The target is an HPr family phosphocarrier protein from Alphaproteobacteria.

Target sequence: MAAVTIQTGALGIKKKVLVTNARGLHARAAAKVVKLSEQFQCDITVRHGDQSASGKSMLDLLMLAATPGSEIEIEAHGADAVNAVDALAALVTRKFDEE

Starting nanobody, numbered sequentially along the chain: EVQLQASGGGFVQPGGSLRLSCAASGAISSNSVMGWFRQAPGKEREFVSAILRSDPTTHYYADSVKGRFTISRDNSKNTVYLQMNSLRAEDTATYYCAWGRPSPGSLTFTYWGQGTQVTVSS

A model of the two together, with the target as the first chain:
């Protein structure tokens, strides 16, 4: 069977990341998520348990109640989805630049 | 050399669910990807979903299966799963497991399993 190469820019992507900052996904952290998400031309969804939120909606993000120790899933779909997921996961991993 | 064994196909009504499995054996590469393709009669083989071996937190999926199919893998075995929910007639195809290598911006699949048939019909 011949090799097949797929370009990832046309795909949806999901990435799981752990929230480790002291205050979790609170108002200031959520604002940073929104500001970063707005730089991308893709649909961004953040999930915690059975709850989901647009990465571009501060109210939706706060409703996730993602406290310290929570695992969240960042999902994006669109032309720059890989870049969006990588950037958002890095923001979470560096504790939203709060510490 | 990598050998792939897919299973779990079957007949299901629209709206139903199926779970496919793919077990890999042979030479194991730490920088690899496993995934699923499908092919309906008269159509080109199309990508469905993939998961990285080196970073199992990262999954890829095609637009056509967004929100319906979930890929996962068993860390204790070289096995990946495709959970297919909310199945539609358009999902009818032979599903192929594949193994390959990731690169910046792309995935290249070079090893293929034998297909498992999924038929969605009322």
């Amino acid at each position: 069977m011949a090799a097949v190469t797929i370009q990832t820019g046309a795909l949806g992507i999901k990435k799981k990341v752990l929230v480790t900052n002291a205050r979790g996904l609170h108002a200031r952290a959520a604002a940073k998520v929104v500001k970063l998400s707005e730089q991308f031309q893709c649909d961004i969804t953040v999930r915690h348990g059975d709850q989901s939120a647009s990465g571009k909606s501060m109210l939706d993000l706060l409703m996730l109640a993602a406290t310290p120790g929570s695992e969240i899933e960042i999902e994006a779909h669109g032309a720059d989805a890989v870049n969006a997921v990588d950037a958002l996961a890095a923001l979470v991993t560096r504790k939203f630049d709060e510490e | 050399e990598v050998q792939l064994q897919a299973s779990g196909g079957g007949f299901v009504q629209p709206g139903g669910s199926l779970r496919l499995s793919c077990a890999a054996s042979g030479a194991i590469s730490s920088n690899s990807v496993m995934g699923w393709f499908r092919q309906a009669p008269g159509k080109e083989r199309e990508f469905v979903s993939a998961i990285l071996r080196s970073d199992p937190t990262t999954h890829y999926y095609a637009d056509s299966v967004k929100g319906r199919f979930t890929i996962s893998r068993d860390n204790s075995k070289n096995t990946v799963y495709l959970q297919m929910n909310s199945l539609r007639a358009e999902d009818t195809a032979t599903y192929y497991c594949a193994w390959g290598r990731p690169s910046p911006g792309s995935l290249t699949f070079t090893y293929w399993g034998q297909g498992t048939q999924v038929t969605v019909s009322s």

All structures and binding effects here are computed rather than measured, and they may be mistaken.

Problem: What do D55N and H59F, both in the nanobody's CDR2, do together?

Solution: Predicted affinity holds about level, so the starting sequence stays as the working design. Asn55 gives up the salt bridge from Asp55 to the target's Lys15, while Phe59 keeps histidine's backbone hydrogen bond and packing with the target's Lys14. The salt bridge seems dispensable, unless one edit offsets the other.

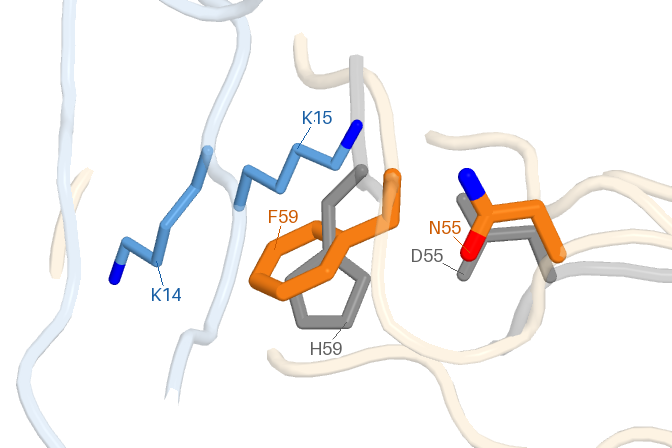
D55N and H59F beside the target's Lys14 and Lys15, with old side chains in gray, new ones in orange and target residues in blue. The close-ups each come from a single predicted structure, whose polar contacts are dashed; only those that persist from model to model count as bonds in the text.

Problem: How does a candidate with L107K and T108Q in CDR3 fare?

Solution: Predicted affinity falls sharply, and the pair is dropped. Leu107 had a backbone hydrogen bond to the target's Ile6 and rested against its Thr8, while Thr108 hydrogen-bonded to its Thr5. The candidate cannot be placed reliably on the target, so its contacts are unknown, and neither edit can be singled out.

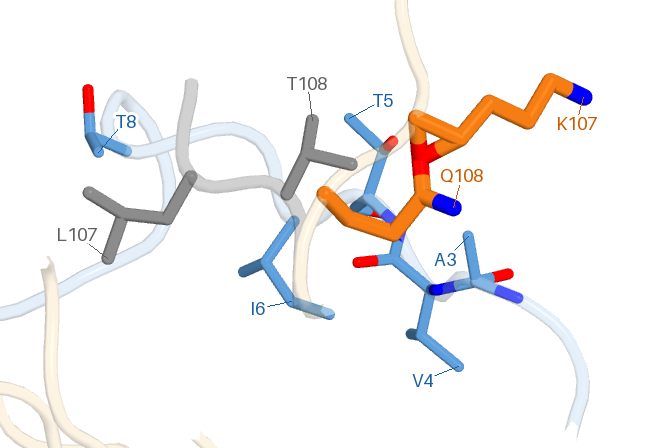
L107K and T108Q, overlaid on the earlier design's position, near target residues Ala3 to Ile6 and Thr8.

Problem: What happens when S106G removes a CDR3 side chain?

Solution: Predicted binding hardly changes, and serine stays. Ser106 only grazes the target from Thr5 to Thr8, and glycine does much the same without reaching Thr5.

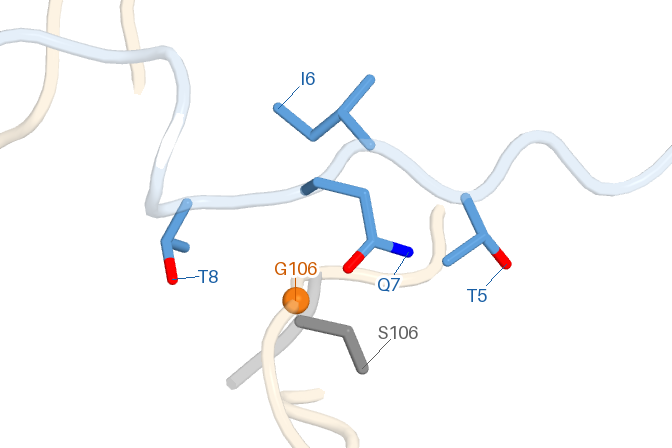
S106G alongside the target's Thr5, Ile6, Gln7 and Thr8.

Problem: How does CDR3 take the negative charge of T110E?

Solution: The candidate is predicted to bind about as well as the working design and is not adopted. Threonine and glutamate both just brush the target's Met1 and Ala3, which offer the charge no evident partner.

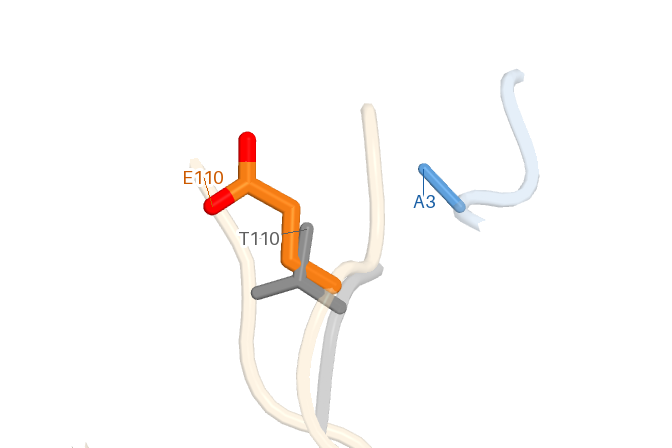
T110E near the target's Ala3.

Problem: What about T108P?

Solution: This candidate is predicted to bind far more weakly and is set aside. No dependable arrangement of the complex emerges. Proline lacks the hydroxyl that Thr108 offers the target's Thr5, but its shape may matter more. Its neighbors Leu107 and Phe109 pair their backbones with the target's Ile6 and Val4, and a rigid ring with no backbone NH could distort that stretch.

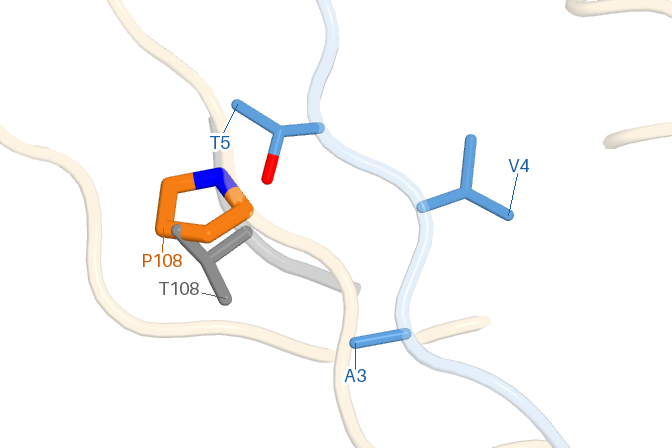
T108P opposite the target's Ala3, Val4 and Thr5.

Problem: What does G105K, a long charged side chain in CDR3, do?

Solution: Predicted affinity rises, and G105K enters the working design. Lysine makes the same backbone hydrogen bonds to the target's Thr8 as glycine did, so the contacts do not explain the gain. It may restrain the loop while keeping its charge in water.

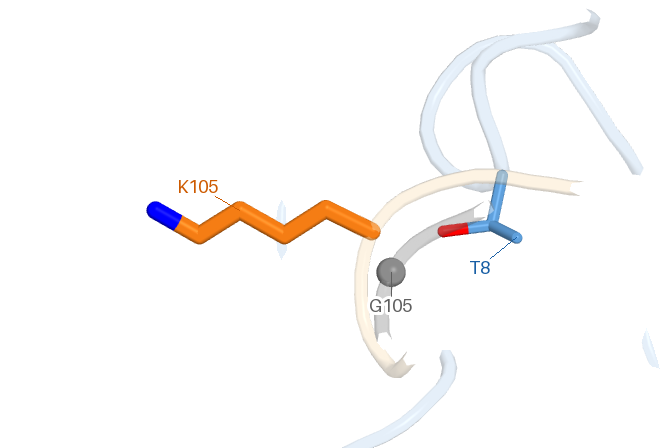
G105K next to the target's Thr8.

Problem: What follows from combining L107N and T110Y?

Solution: The pair is predicted to bind more weakly and is not kept. Asn107 preserves the backbone bond to the target's Ile6 but loses leucine's packing against Thr8. Tyr110 settles against the target's Ala3, which threonine only skimmed. Losing the nonpolar contact at 107 is a plausible cause, though the edits are not separated.

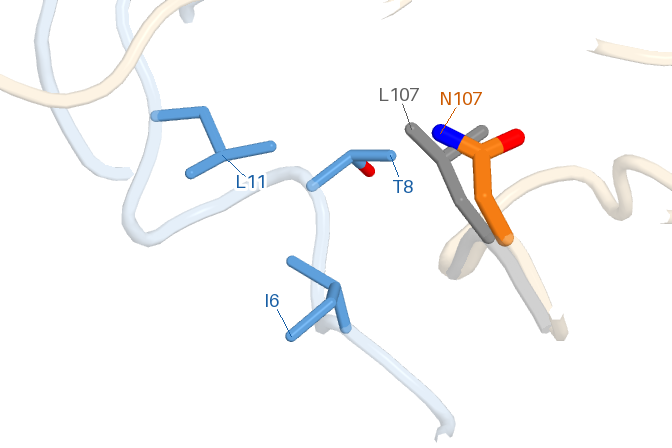
L107N near the target's Ile6, Thr8 and Leu11.

Problem: How does isoleucine compare with lysine in K105I?

Solution: Predicted affinity falls, so Lys105 stays. The backbone bonds to the target's Thr8 survive, while farther away the nanobody's Asp63 loses its hydrogen bond to the target's His77. A branched, nonpolar side chain may suit this part of the loop less well than a flexible, polar one.

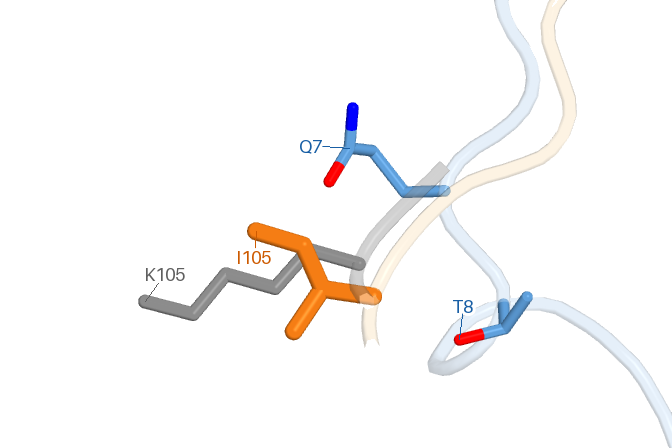
K105I beside the target's Gln7 and Thr8.

Problem: Back in CDR2, what is the effect of H59I?

Solution: The candidate is predicted to bind more tightly and becomes the working design. Ile59 retains the backbone hydrogen bond to the target's Lys14 but gives up histidine's packing there. Isoleucine favors an extended backbone, so it may steady the pairing with this target strand. That would fit the lack of gain with Phe59, which kept the packing.

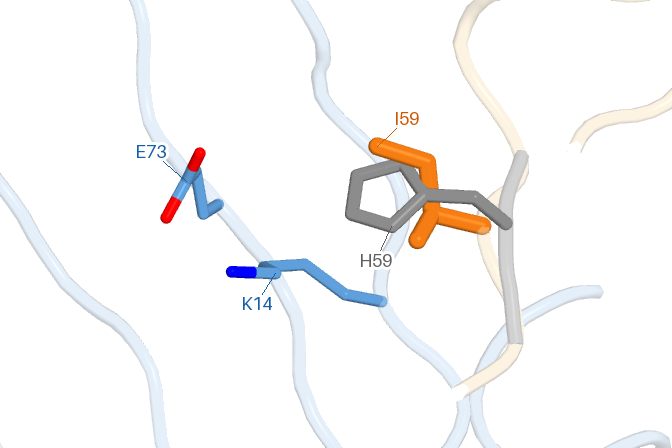
H59I with the target's Lys14 and Glu73.

Problem: What does S106G do with Lys105 and Ile59 in place?

Solution: This time predicted affinity falls, and Ser106 is retained. Glycine again loses only a glancing touch on the target's Thr5, but the nanobody's Pro104 also loses a backbone hydrogen bond to the target's Thr8. Added flexibility may cost more in this version of the loop. An edit's effect can depend on its background.

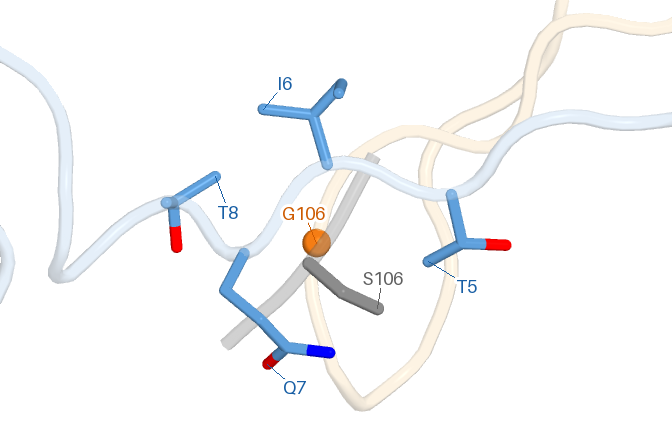
S106G along the target stretch from Thr5 to Gln7 and Thr8.

Problem: What do two glutamates, D55E and T108E, bring?

Solution: Predicted affinity rises substantially, and both join the working design. Glu55 has no lasting target contact, whereas Asp55 formed a salt bridge with the target's Lys15. Glu108 loses threonine's hydrogen bond and only skims the target from Ala3 to Thr5.

The gains appear nearby. The nanobody's Pro56 and Thr58 now lie against the target's Lys15, and Phe109 regains its contact with Ile6, although the bond from Pro104 to Thr8 goes. The loops may be seated better, but neither edit can take the credit alone.

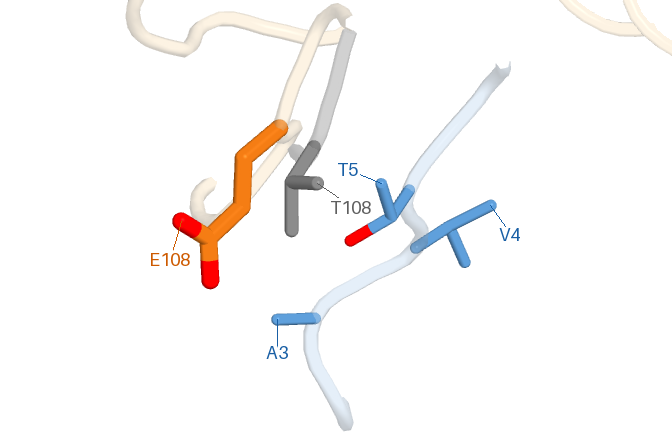
T108E facing the target's Ala3, Val4 and Thr5.

Problem: How do S106T and E108I, both branched replacements, perform?

Solution: Much weaker binding is predicted, and neither is carried forward. Ser106 had come to rest on the target's Gln7, whereas Thr106 leans on Thr5. Ile108 makes only the faint contacts glutamate did. In CDR2, Thr57 loses its backbone bond and packing with the target's Lys16, and Thr58 leaves Ile13. A change in CDR3 may therefore shift the whole nanobody.

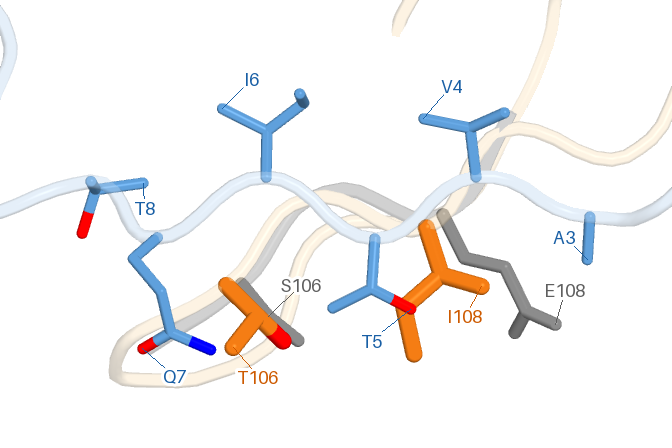
S106T and E108I along the target from Ala3 to Thr8.

Problem: What if P56A is paired with K105G, a return to glycine?

Solution: Predicted affinity falls, leaving the working design unchanged. Ala56 still meets the target's Lys15, and Gly105 still bonds to Thr8. However, the nanobody's Thr57 no longer nestles against the target's Lys16, nor Ser106 against Gln7. Both edits add backbone freedom, which may loosen the loops, and the result agrees with the earlier preference for Lys105.

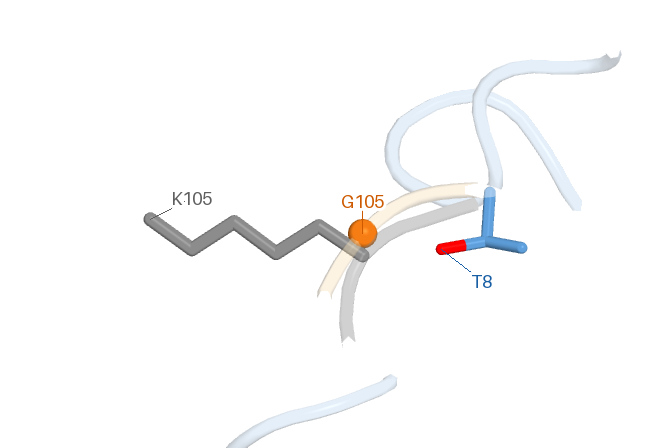
K105G beside the target's Thr8.

Problem: What does a larger nonpolar side chain do in L107W?

Solution: The candidate is predicted to bind far more weakly, so leucine stays. Tryptophan keeps the backbone bond to the target's Ile6 and the packing on Thr8, and the nanobody's Tyr96 picks up the target's Met1. Yet Pro56, Thr57 and Tyr61 lose their packing against the target's Lys15, Lys16 and Lys14, respectively. The bulky ring probably tilts the nanobody at the expense of the CDR2 side.

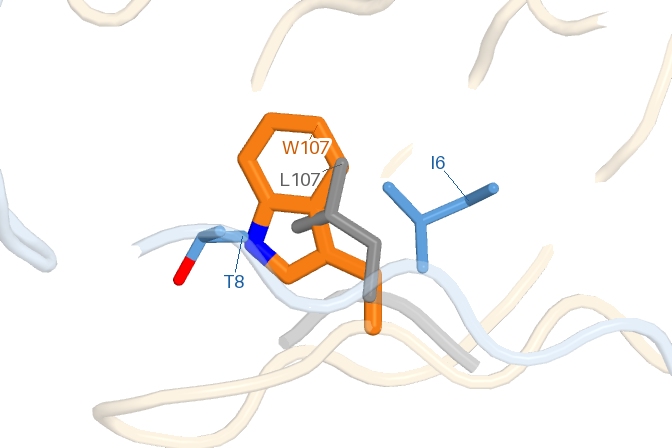
L107W near the target's Ile6 and Thr8, with the old binder overlaid on the new position.

Problem: What happens with T58D in CDR2?

Solution: Predicted affinity drops steeply, and the edit is discarded. Thr58 lay against the target's Ile13 and Lys15. Aspartate keeps the Ile13 contact and forms a salt bridge with Lys15, but it also sits near the target's negatively charged Asp86. Next door, the nanobody's Thr57 loses its packing on Lys16. Repulsion may contribute, as may the loss of threonine's branched shape.

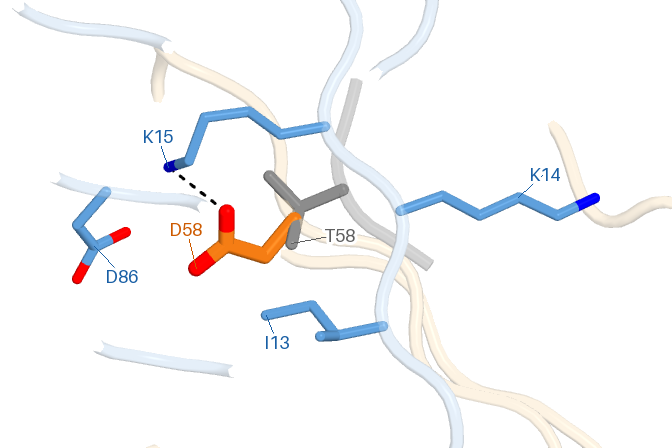
T58D among the target's Ile13, Lys14, Lys15 and Asp86.

Problem: How does the neutral T58N fare together with T110V?

Solution: Here too, predicted affinity falls a long way, and both edits are left behind. Asn58 touches the target's Ile13 and hydrogen-bonds to Lys15 in place of threonine's packing, but Thr57 loses both its backbone bond and its packing with Lys16. Val110, like threonine, only brushes the target's Met1 and Ala3.

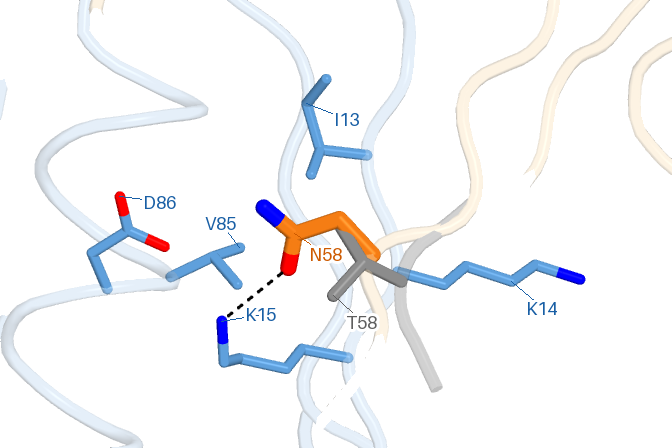
T58N with the target's Ile13 to Lys15, Val85 and Asp86.

Problem: And what does T58N do alone?

Solution: It is predicted to bind much more weakly, so Thr58 stays. Asparagine contacts the target's Ile13 but not Lys15, and Thr57 again comes away from Lys16. T110V is thus not needed for the loss, and charge repulsion is unlikely to be the whole story for aspartate. Both replacements lack threonine's methyl group and branching next to the backbone, which probably hold this stretch against the target.

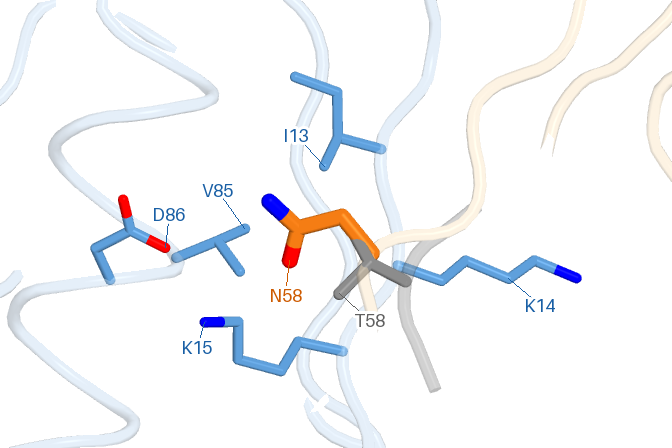
T58N on its own, near the target's Ile13 to Lys15, Val85 and Asp86.

The best design overall carries D55E, H59I, G105K and T108E. It is predicted to bind far more tightly than the starting nanobody, with a confidently modelled interface.

Final sequence: EVQLQASGGGFVQPGGSLRLSCAASGAISSNSVMGWFRQAPGKEREFVSAILRSEPTTIYYADSVKGRFTISRDNSKNTVYLQMNSLRAEDTATYYCAWGRPSPKSLEFTYWGQGTQVTVSS

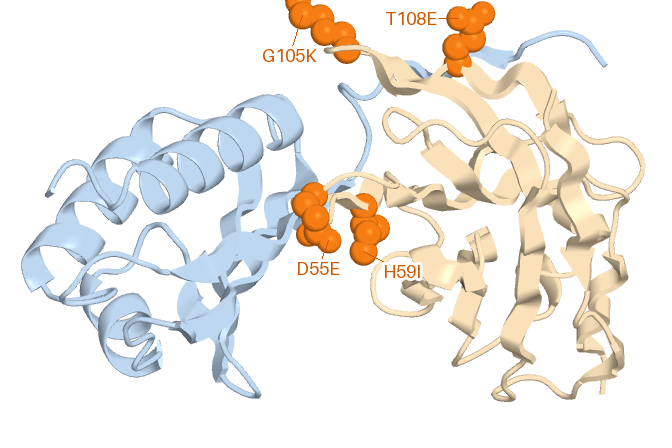
The final complex, with the target in pale blue, the nanobody in pale orange and the side chains changed from the start as orange spheres.

The predictions favor a binder that pairs its backbone with two stretches of this target. In CDR3, Lys105, Leu107 and Phe109 bond to the target's Thr8, Ile6 and Val4. In and just after CDR2, Thr57, Ile59 and Tyr61 bond to its Lys16, Lys14 and Gly12. The framework's Phe37, Phe47, Tyr60 and Trp112 cover a nonpolar patch that includes the target's Val4, Ile6, Leu11 and Ile13, while Tyr61 and Asp63 hydrogen-bond to its Glu75 and His77. These framework positions are never edited, so their alternatives are untested.

The favored side chains seem to be those that preserve this pairing: branched Thr58 and Ile59, flexible and polar Lys105, small Ser106 and a medium-sized nonpolar Leu107. Glutamates at 55 and 108 are favored as a pair, and position 110 appears to contribute little. The predictions argue against proline at 108, tryptophan at 107, isoleucine at 105, and aspartate or asparagine at 58, and less conclusively against polar residues at 107. Above all, they discourage gaining a local salt bridge or extra bulk at the cost of the nanobody's fit against the target's Lys16.